Mutating a minibinder against Maritalea 8-oxo-dGTP diphosphatase

The starting design is a 63-residue minibinder whose three helices all reach its target, 8-oxo-dGTP diphosphatase from Maritalea. The structures and binding effects described here are predictions, not measurements, and may be mistaken.

Target sequence: MSNSVNVVSAALFDGDNVLLVQRKHPPFQHYWSLPGGHMQPDESAKDAIQREILEETGLSVSQFHEVQQHASAGYTLQVFVAHADIAKAQALDDAAAVQIASLHDVPDLTYTPDLWTIIRAAHQRLTEL

Starting binder: MSPEEIARRMMEIIERREEELRRRGDNSRRARKEFVKSVVEDLARLFGMSPEEVRLLLFVFLQ

The binder's first helix runs from the target's Ala73 and Tyr75 to its Pro27–Phe28 loop, and the second meets target Tyr31, Asp108, Thr110 and Pro113. The third sets binder Phe59 among target Leu34, Leu77, Leu115 and Ile118, and the binder's terminal Gln63 hydrogen bonds to target Ser9. Each round mutates the reference, meaning the best binder so far, which is initially the starting design.

In round 1, the binder bearing leucine 57 to isoleucine is predicted to engage the target about as tightly as the reference does. Leucine rests against target Ser72 and Ala73, which isoleucine only grazes. Contacts elsewhere are both gained and lost, perhaps evening out, and the mutation is not kept.

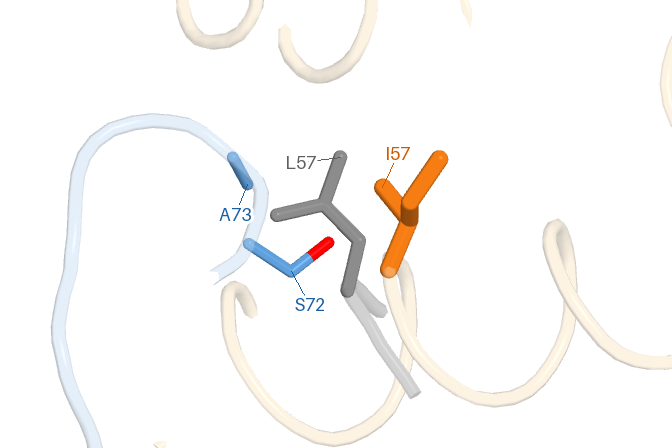
Leucine 57 to isoleucine, with the old side chain gray, the new one orange, and target Ser72 and Ala73 blue. These views use one predicted model apiece and draw its polar contacts as dashes; only those that persist from model to model count as bonds in the text.

In round 2, there is reason to expect that valine 39 to threonine, glutamate 53 to tyrosine and leucine 62 to aspartate together make binding far weaker. In the reference, binder Val39 has no steady target contact, Glu53 hydrogen bonds to target Ser72, and Leu62 nestles among target Arg23, Pro27, Phe28 and Thr112. The mutant cannot be placed reliably. A charge in Leu62's largely nonpolar surroundings is a plausible cause, though it is not tested alone.

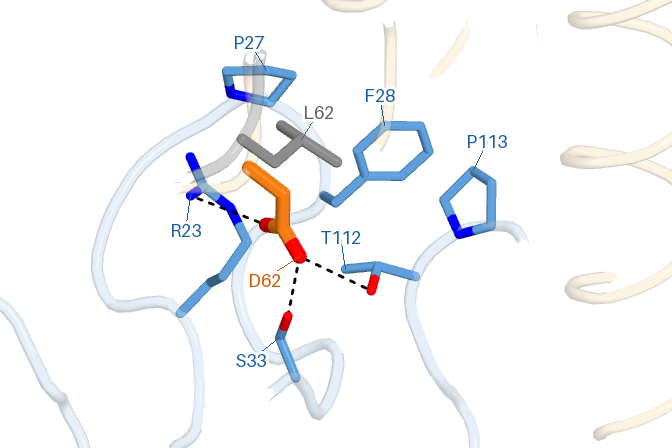
Leucine 62 to aspartate, with target Arg23, Pro27, Phe28 and Thr112.

Round 3 concerns glutamine 63 to asparagine, for which the prediction is looser binding. Glutamine touches target Val7 and hydrogen bonds to Ser9, whereas asparagine merely brushes target Ser33, Leu34, Gly36 and Gly37. One carbon shorter, the amide apparently stays polar without reaching its partner.

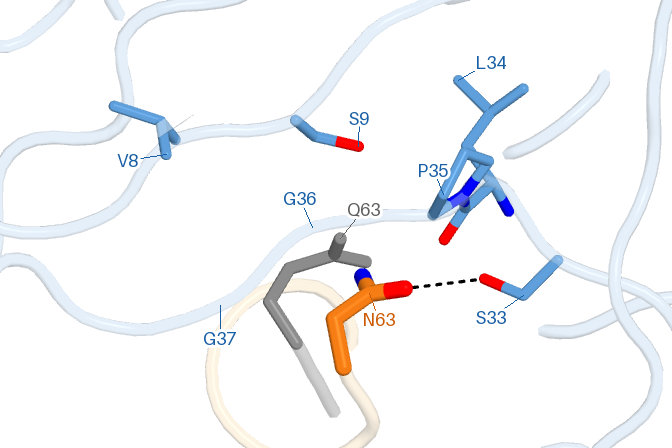
Glutamine 63 to asparagine, with target Ser9, Leu34, Gly36 and Gly37.

After glutamine 63 to tryptophan in round 4, the binder is expected to bind more loosely. The ring spreads over target Val7, Ser9 and Leu34 through Gly37, but the hydrogen bond to Ser9 is gone. Touching more of the target need not help, and so bulky a ring may fit awkwardly here.

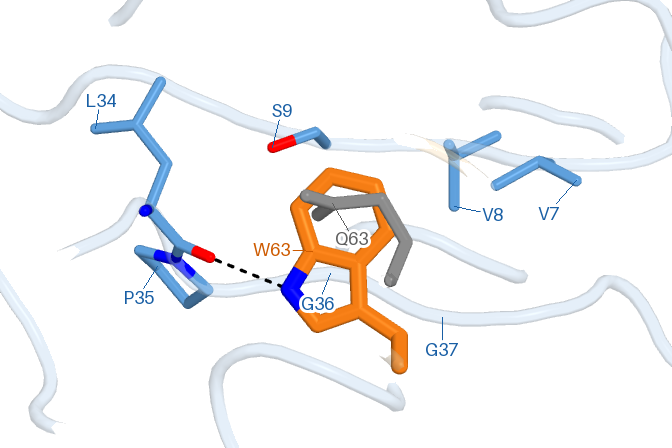
Glutamine 63 to tryptophan, with target Val7, Ser9 and Leu34 through Gly37.

Round 5 introduces glutamate 18 to glycine, phenylalanine 61 to valine and leucine 62 to tyrosine; the binder is now predicted to bind less readily. Glycine gives up glutamate's hydrogen bonds to the target backbone at Phe28 and Gln29, and valine loses target Tyr75. Tyrosine keeps the backbone hydrogen bond to target Arg23 but leaves Thr112. Any of these losses could contribute.

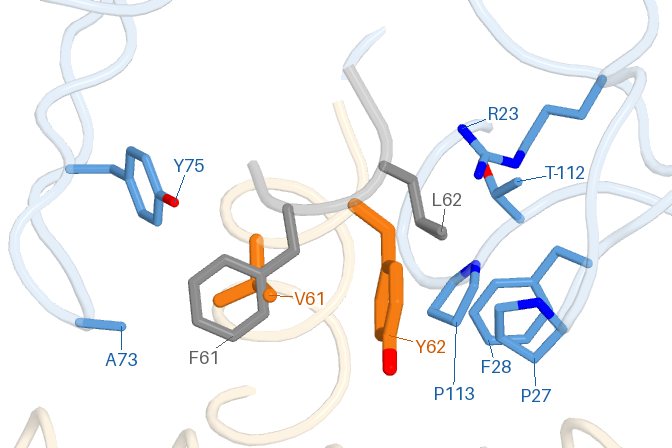
Leucine 62 to tyrosine and phenylalanine 61 to valine, with target Arg23, Pro27, Phe28 and Tyr75.

In round 6, the binder carrying leucine 56 to methionine is modelled as holding the target about as tightly as the reference. Methionine stays against target His70 and lets go of Asp114, suggesting that a nonpolar contact with that acid is worth little. The reference keeps its leucine.

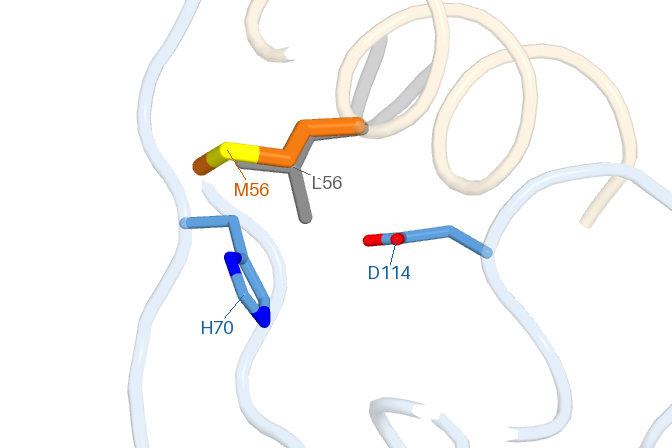
Leucine 56 to methionine, with target His70 and Asp114.

In round 7, glutamate 15 to serine is expected to make binding neither stronger nor weaker. Glutamate leans on target Pro27, while the shorter serine hardly reaches it, so this contact seems peripheral. The reference is unchanged.

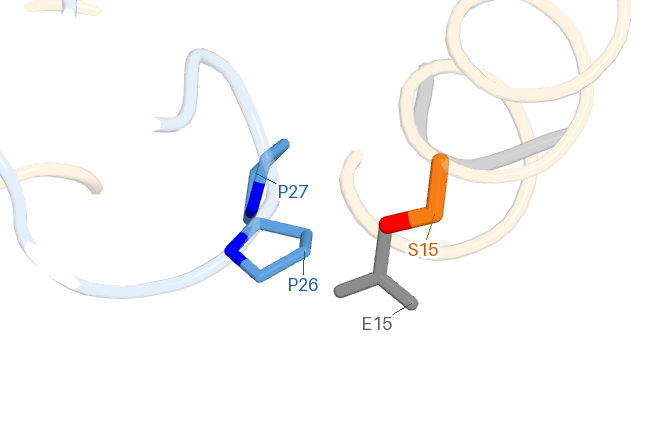
Glutamate 15 to serine, with target Pro26 and Pro27.

As for glutamate 15 to alanine in round 8, predicted binding is much like that of the reference. Alanine has no steady target contact, supporting the view that glutamate's touch on target Pro27 adds little. It is not carried forward.

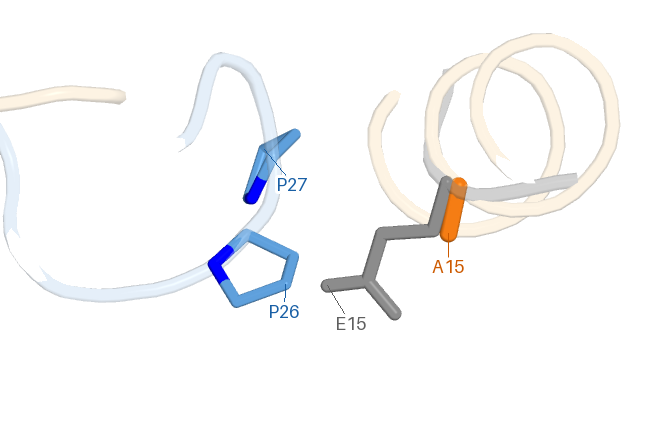
Glutamate 15 to alanine, with target Pro26 and Pro27.

After phenylalanine 59 to methionine in round 9, the binder is predicted to bind about as before. Methionine retains target Leu77 and Ile118, trading Leu34 and Leu115 for His70. A flexible nonpolar chain seems able to stand in for the ring, even though binder Gln63 loses its hydrogen bond. The reference retains phenylalanine.

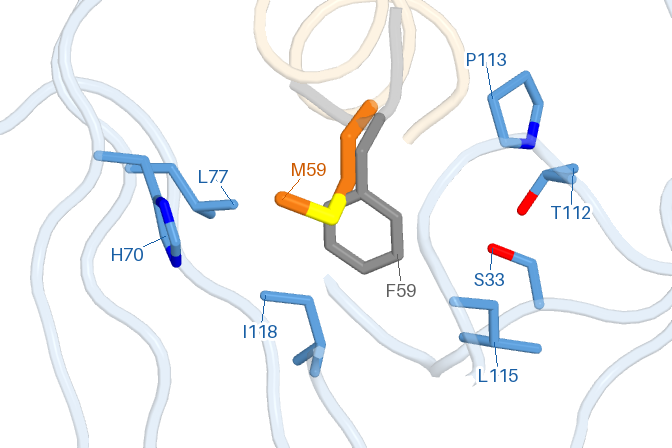
Phenylalanine 59 to methionine, with target His70, Leu77, Leu115 and Ile118.

Round 10 changes isoleucine 14 to phenylalanine; the binder is now predicted to bind far less readily. Both side chains lie against target Pro27 and Phe28, so the contacts do not explain the drop. The larger ring might strain the fit against this loop or within the binder.

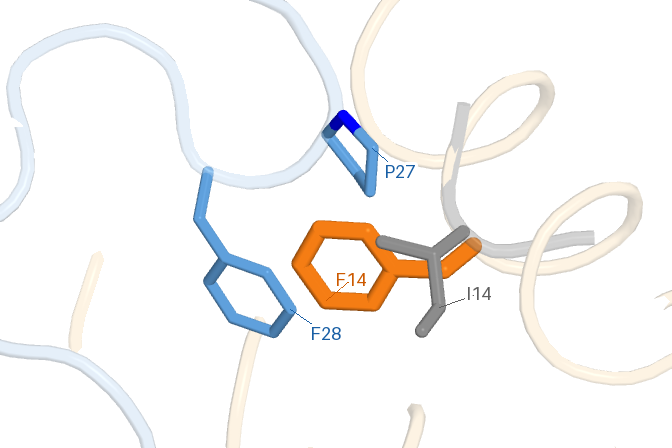
Isoleucine 14 to phenylalanine, with target Pro27 and Phe28.

In round 11, the binder bearing glutamate 18 to phenylalanine, arginine 22 to lysine and valine 36 to serine is predicted to engage the target less tightly than the reference. Phenylalanine meets target Tyr31 but cannot make glutamate's hydrogen bonds to the loop backbone. Lysine loses a faint contact with target Gln29, and serine only skims target Pro113, where valine rests. The lost hydrogen bonds are a reasonable suspect, though the effects are not separated.

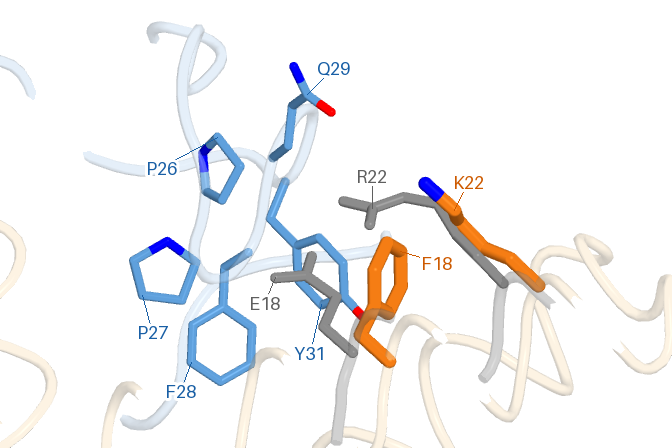
Glutamate 18 to phenylalanine and arginine 22 to lysine, with target Pro27, Phe28, Gln29 and Tyr31.

In round 12, there is reason to expect that glutamate 15 to serine, arginine 32 to glutamine and leucine 57 to valine weaken binding. Glutamine gains a hydrogen bond to target Thr110 but loses arginine's contact with Tyr31, and valine scarcely reaches target Ser72 and Ala73. Since the serine alone is neutral, the cost probably comes from the other mutations or the combination.

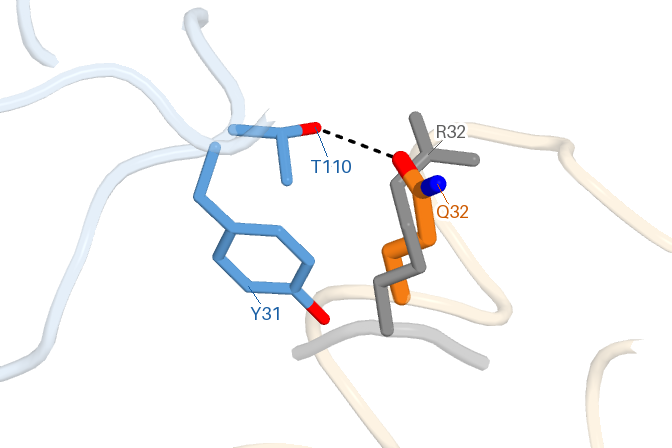
Arginine 32 to glutamine, with target Tyr31 and Thr110.

For valine 36 to alanine in round 13, computed binding roughly matches the reference. Alanine withdraws from target Pro113, but binder Val40 takes up that contact and binder Lys33 meets target Thr110, which may compensate. The mutation is not kept.

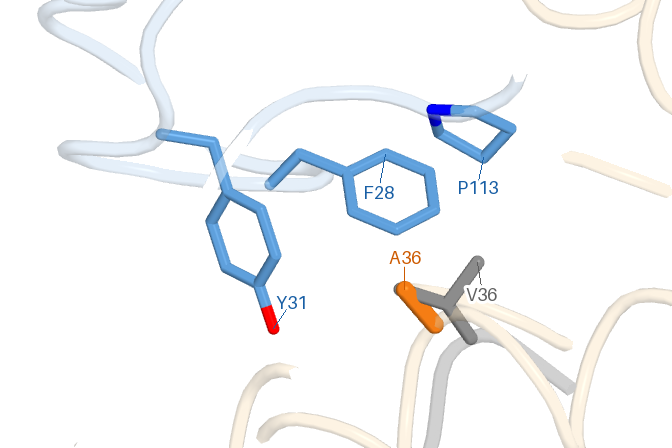
Valine 36 to alanine, with target Phe28, Tyr31 and Pro113.

After glutamate 18 to glutamine in round 14, the binder is expected to bind more loosely. Glutamine still hydrogen bonds to the backbone of target Phe28, but loses the bond to Gln29 and the contact with Pro27. The side chains are similar in size, so the loop probably prefers a carboxylate, whose oxygens can both accept hydrogen bonds.

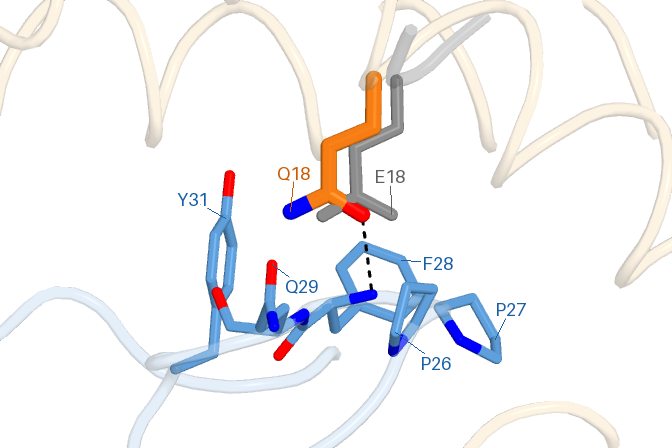
Glutamate 18 to glutamine, with target Pro27, Phe28 and Gln29.

Round 15 brings phenylalanine 59 to leucine, leucine 62 to alanine and glutamine 63 to tyrosine; the binder is now predicted to bind less readily. Of phenylalanine's partners, leucine keeps only target Leu77, while alanine loses target Pro27, Phe28 and Thr112. Tyrosine hydrogen bonds to the backbone of target Leu34 instead of to Ser9. Thinner nonpolar packing and a bulky terminus could each be responsible.

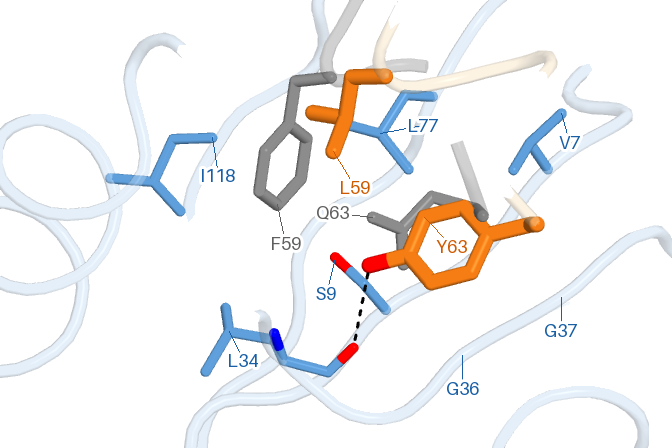
Glutamine 63 to tyrosine and phenylalanine 59 to leucine, with target Ser9, Leu34, Leu77 and Ile118.

In round 16, the binder bearing glutamate 15 to aspartate, valine 39 to proline and leucine 56 to alanine is predicted to engage the target far less tightly than the reference. No dependable bound arrangement emerges, so the new contacts are unknown. Proline may disrupt the binder's second helix, and alanine may be too short to replace leucine against target His70 and Asp114.

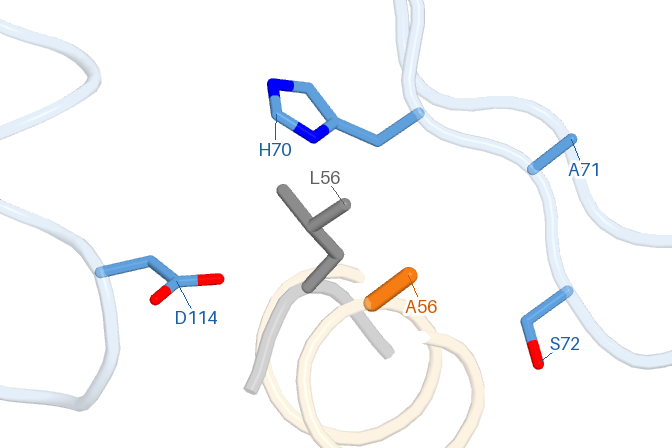
Leucine 56 to alanine, with target His70 and Asp114.

In round 17, proline 3 to glutamate, glutamate 4 to proline and leucine 56 to histidine are expected to make binding stronger. Binder Glu3 gives up proline's contact with target Tyr75 but hydrogen bonds to the backbone of Ala73, while position 4 stays marginal. Histidine keeps leucine's contact with target His70 and adds a hydrogen bond to Asp114. Either new bond could help, and neither is isolated. All three mutations enter the reference.

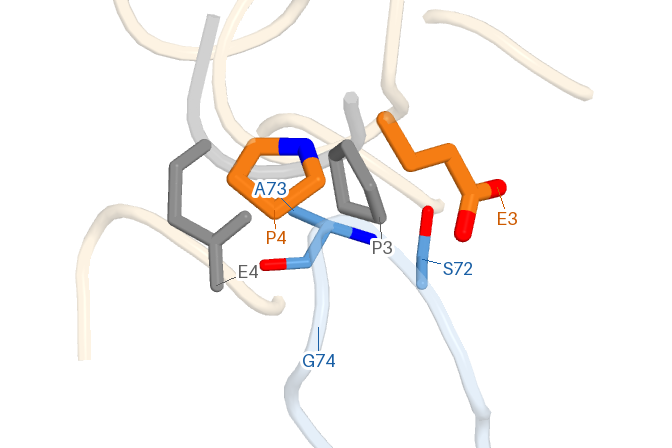
Proline 3 to glutamate and glutamate 4 to proline, with the old binder overlaid on the new pose beside target Ser72, Ala73 and Gly74.

Round 18 concerns glutamine 63 to leucine, for which the prediction is tighter binding than the updated reference. Leucine gives up the hydrogen bond to target Ser9 and lies against Ser9 and Gly36, while binder Val60 gains contact with target Val7. Given the asparagine and tryptophan results, the site seems to favor a medium-sized nonpolar group, which sheds water more cheaply than an amide. The mutation joins the reference.

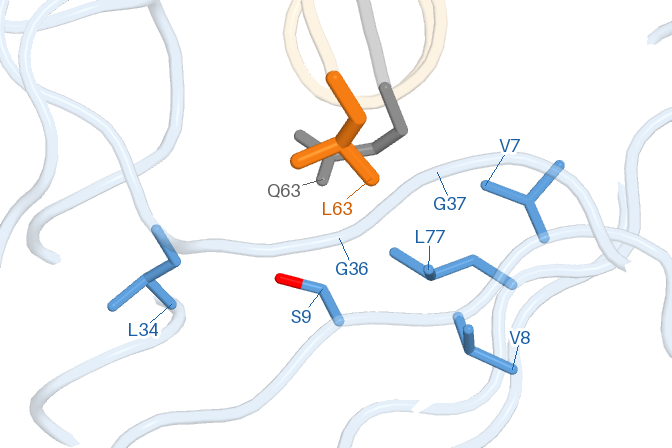
Glutamine 63 to leucine, with target Val7, Ser9 and Gly36.

After arginine 32 to leucine in round 19, the binder is predicted to bind tighter. Arginine lies along target Tyr31 and Thr110, which leucine only brushes, so the local contacts do not explain the gain. It may be indirect: binder Phe35 now meets target Tyr31, binder Ile6 meets target Ala73, and binder Glu53 hydrogen bonds to target His70, although some other contacts lapse. The mutation is kept.

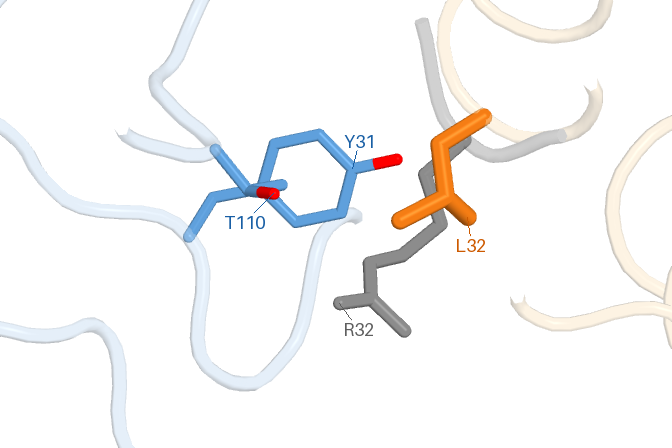
Arginine 32 to leucine, with target Tyr31 and Thr110.

The best design overall carries proline 3 to glutamate, glutamate 4 to proline, arginine 32 to leucine, leucine 56 to histidine and glutamine 63 to leucine. It is predicted to bind far better than the starting design, and its interface is modelled with confidence.

Final binder: MSEPEIARRMMEIIERREEELRRRGDNSRRALKEFVKSVVEDLARLFGMSPEEVRHLLFVFLL

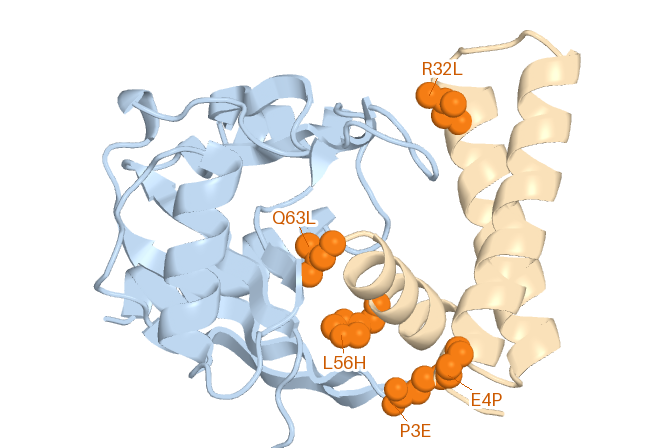
The whole final complex, with the target pale blue, the binder pale orange and the side chains that differ from the start as orange spheres.

The predictions favor a binder that covers the target's nonpolar patches with side chains of fitting size. Binder position 59 takes phenylalanine or methionine against target Leu77 and Ile118, with binder Val60 alongside. Binder Ile14 and Leu62 cover the target's Pro27–Phe28 loop, and leucine is the best residue tried at binder position 63, beside target Ser9 and Gly36. Leucine is also preferred to arginine at binder position 32, despite little direct contact.

Among polar contacts, the predictions favor binder Glu18 against the target backbone at Phe28. The best design also pairs binder Glu53 with target His70 and Ser72, and binder His56 with target Asp114, though the histidine's benefit is seen only together with binder Glu3 and Pro4. Binder positions 15 and 36 tolerate alanine. The predictions argue against phenylalanine at binder position 14, losing the carboxylate at 18, and asparagine or a large aromatic at 63. With less certainty, because the mutations come in groups, they also argue against replacing binder Leu62 or putting proline inside the second helix.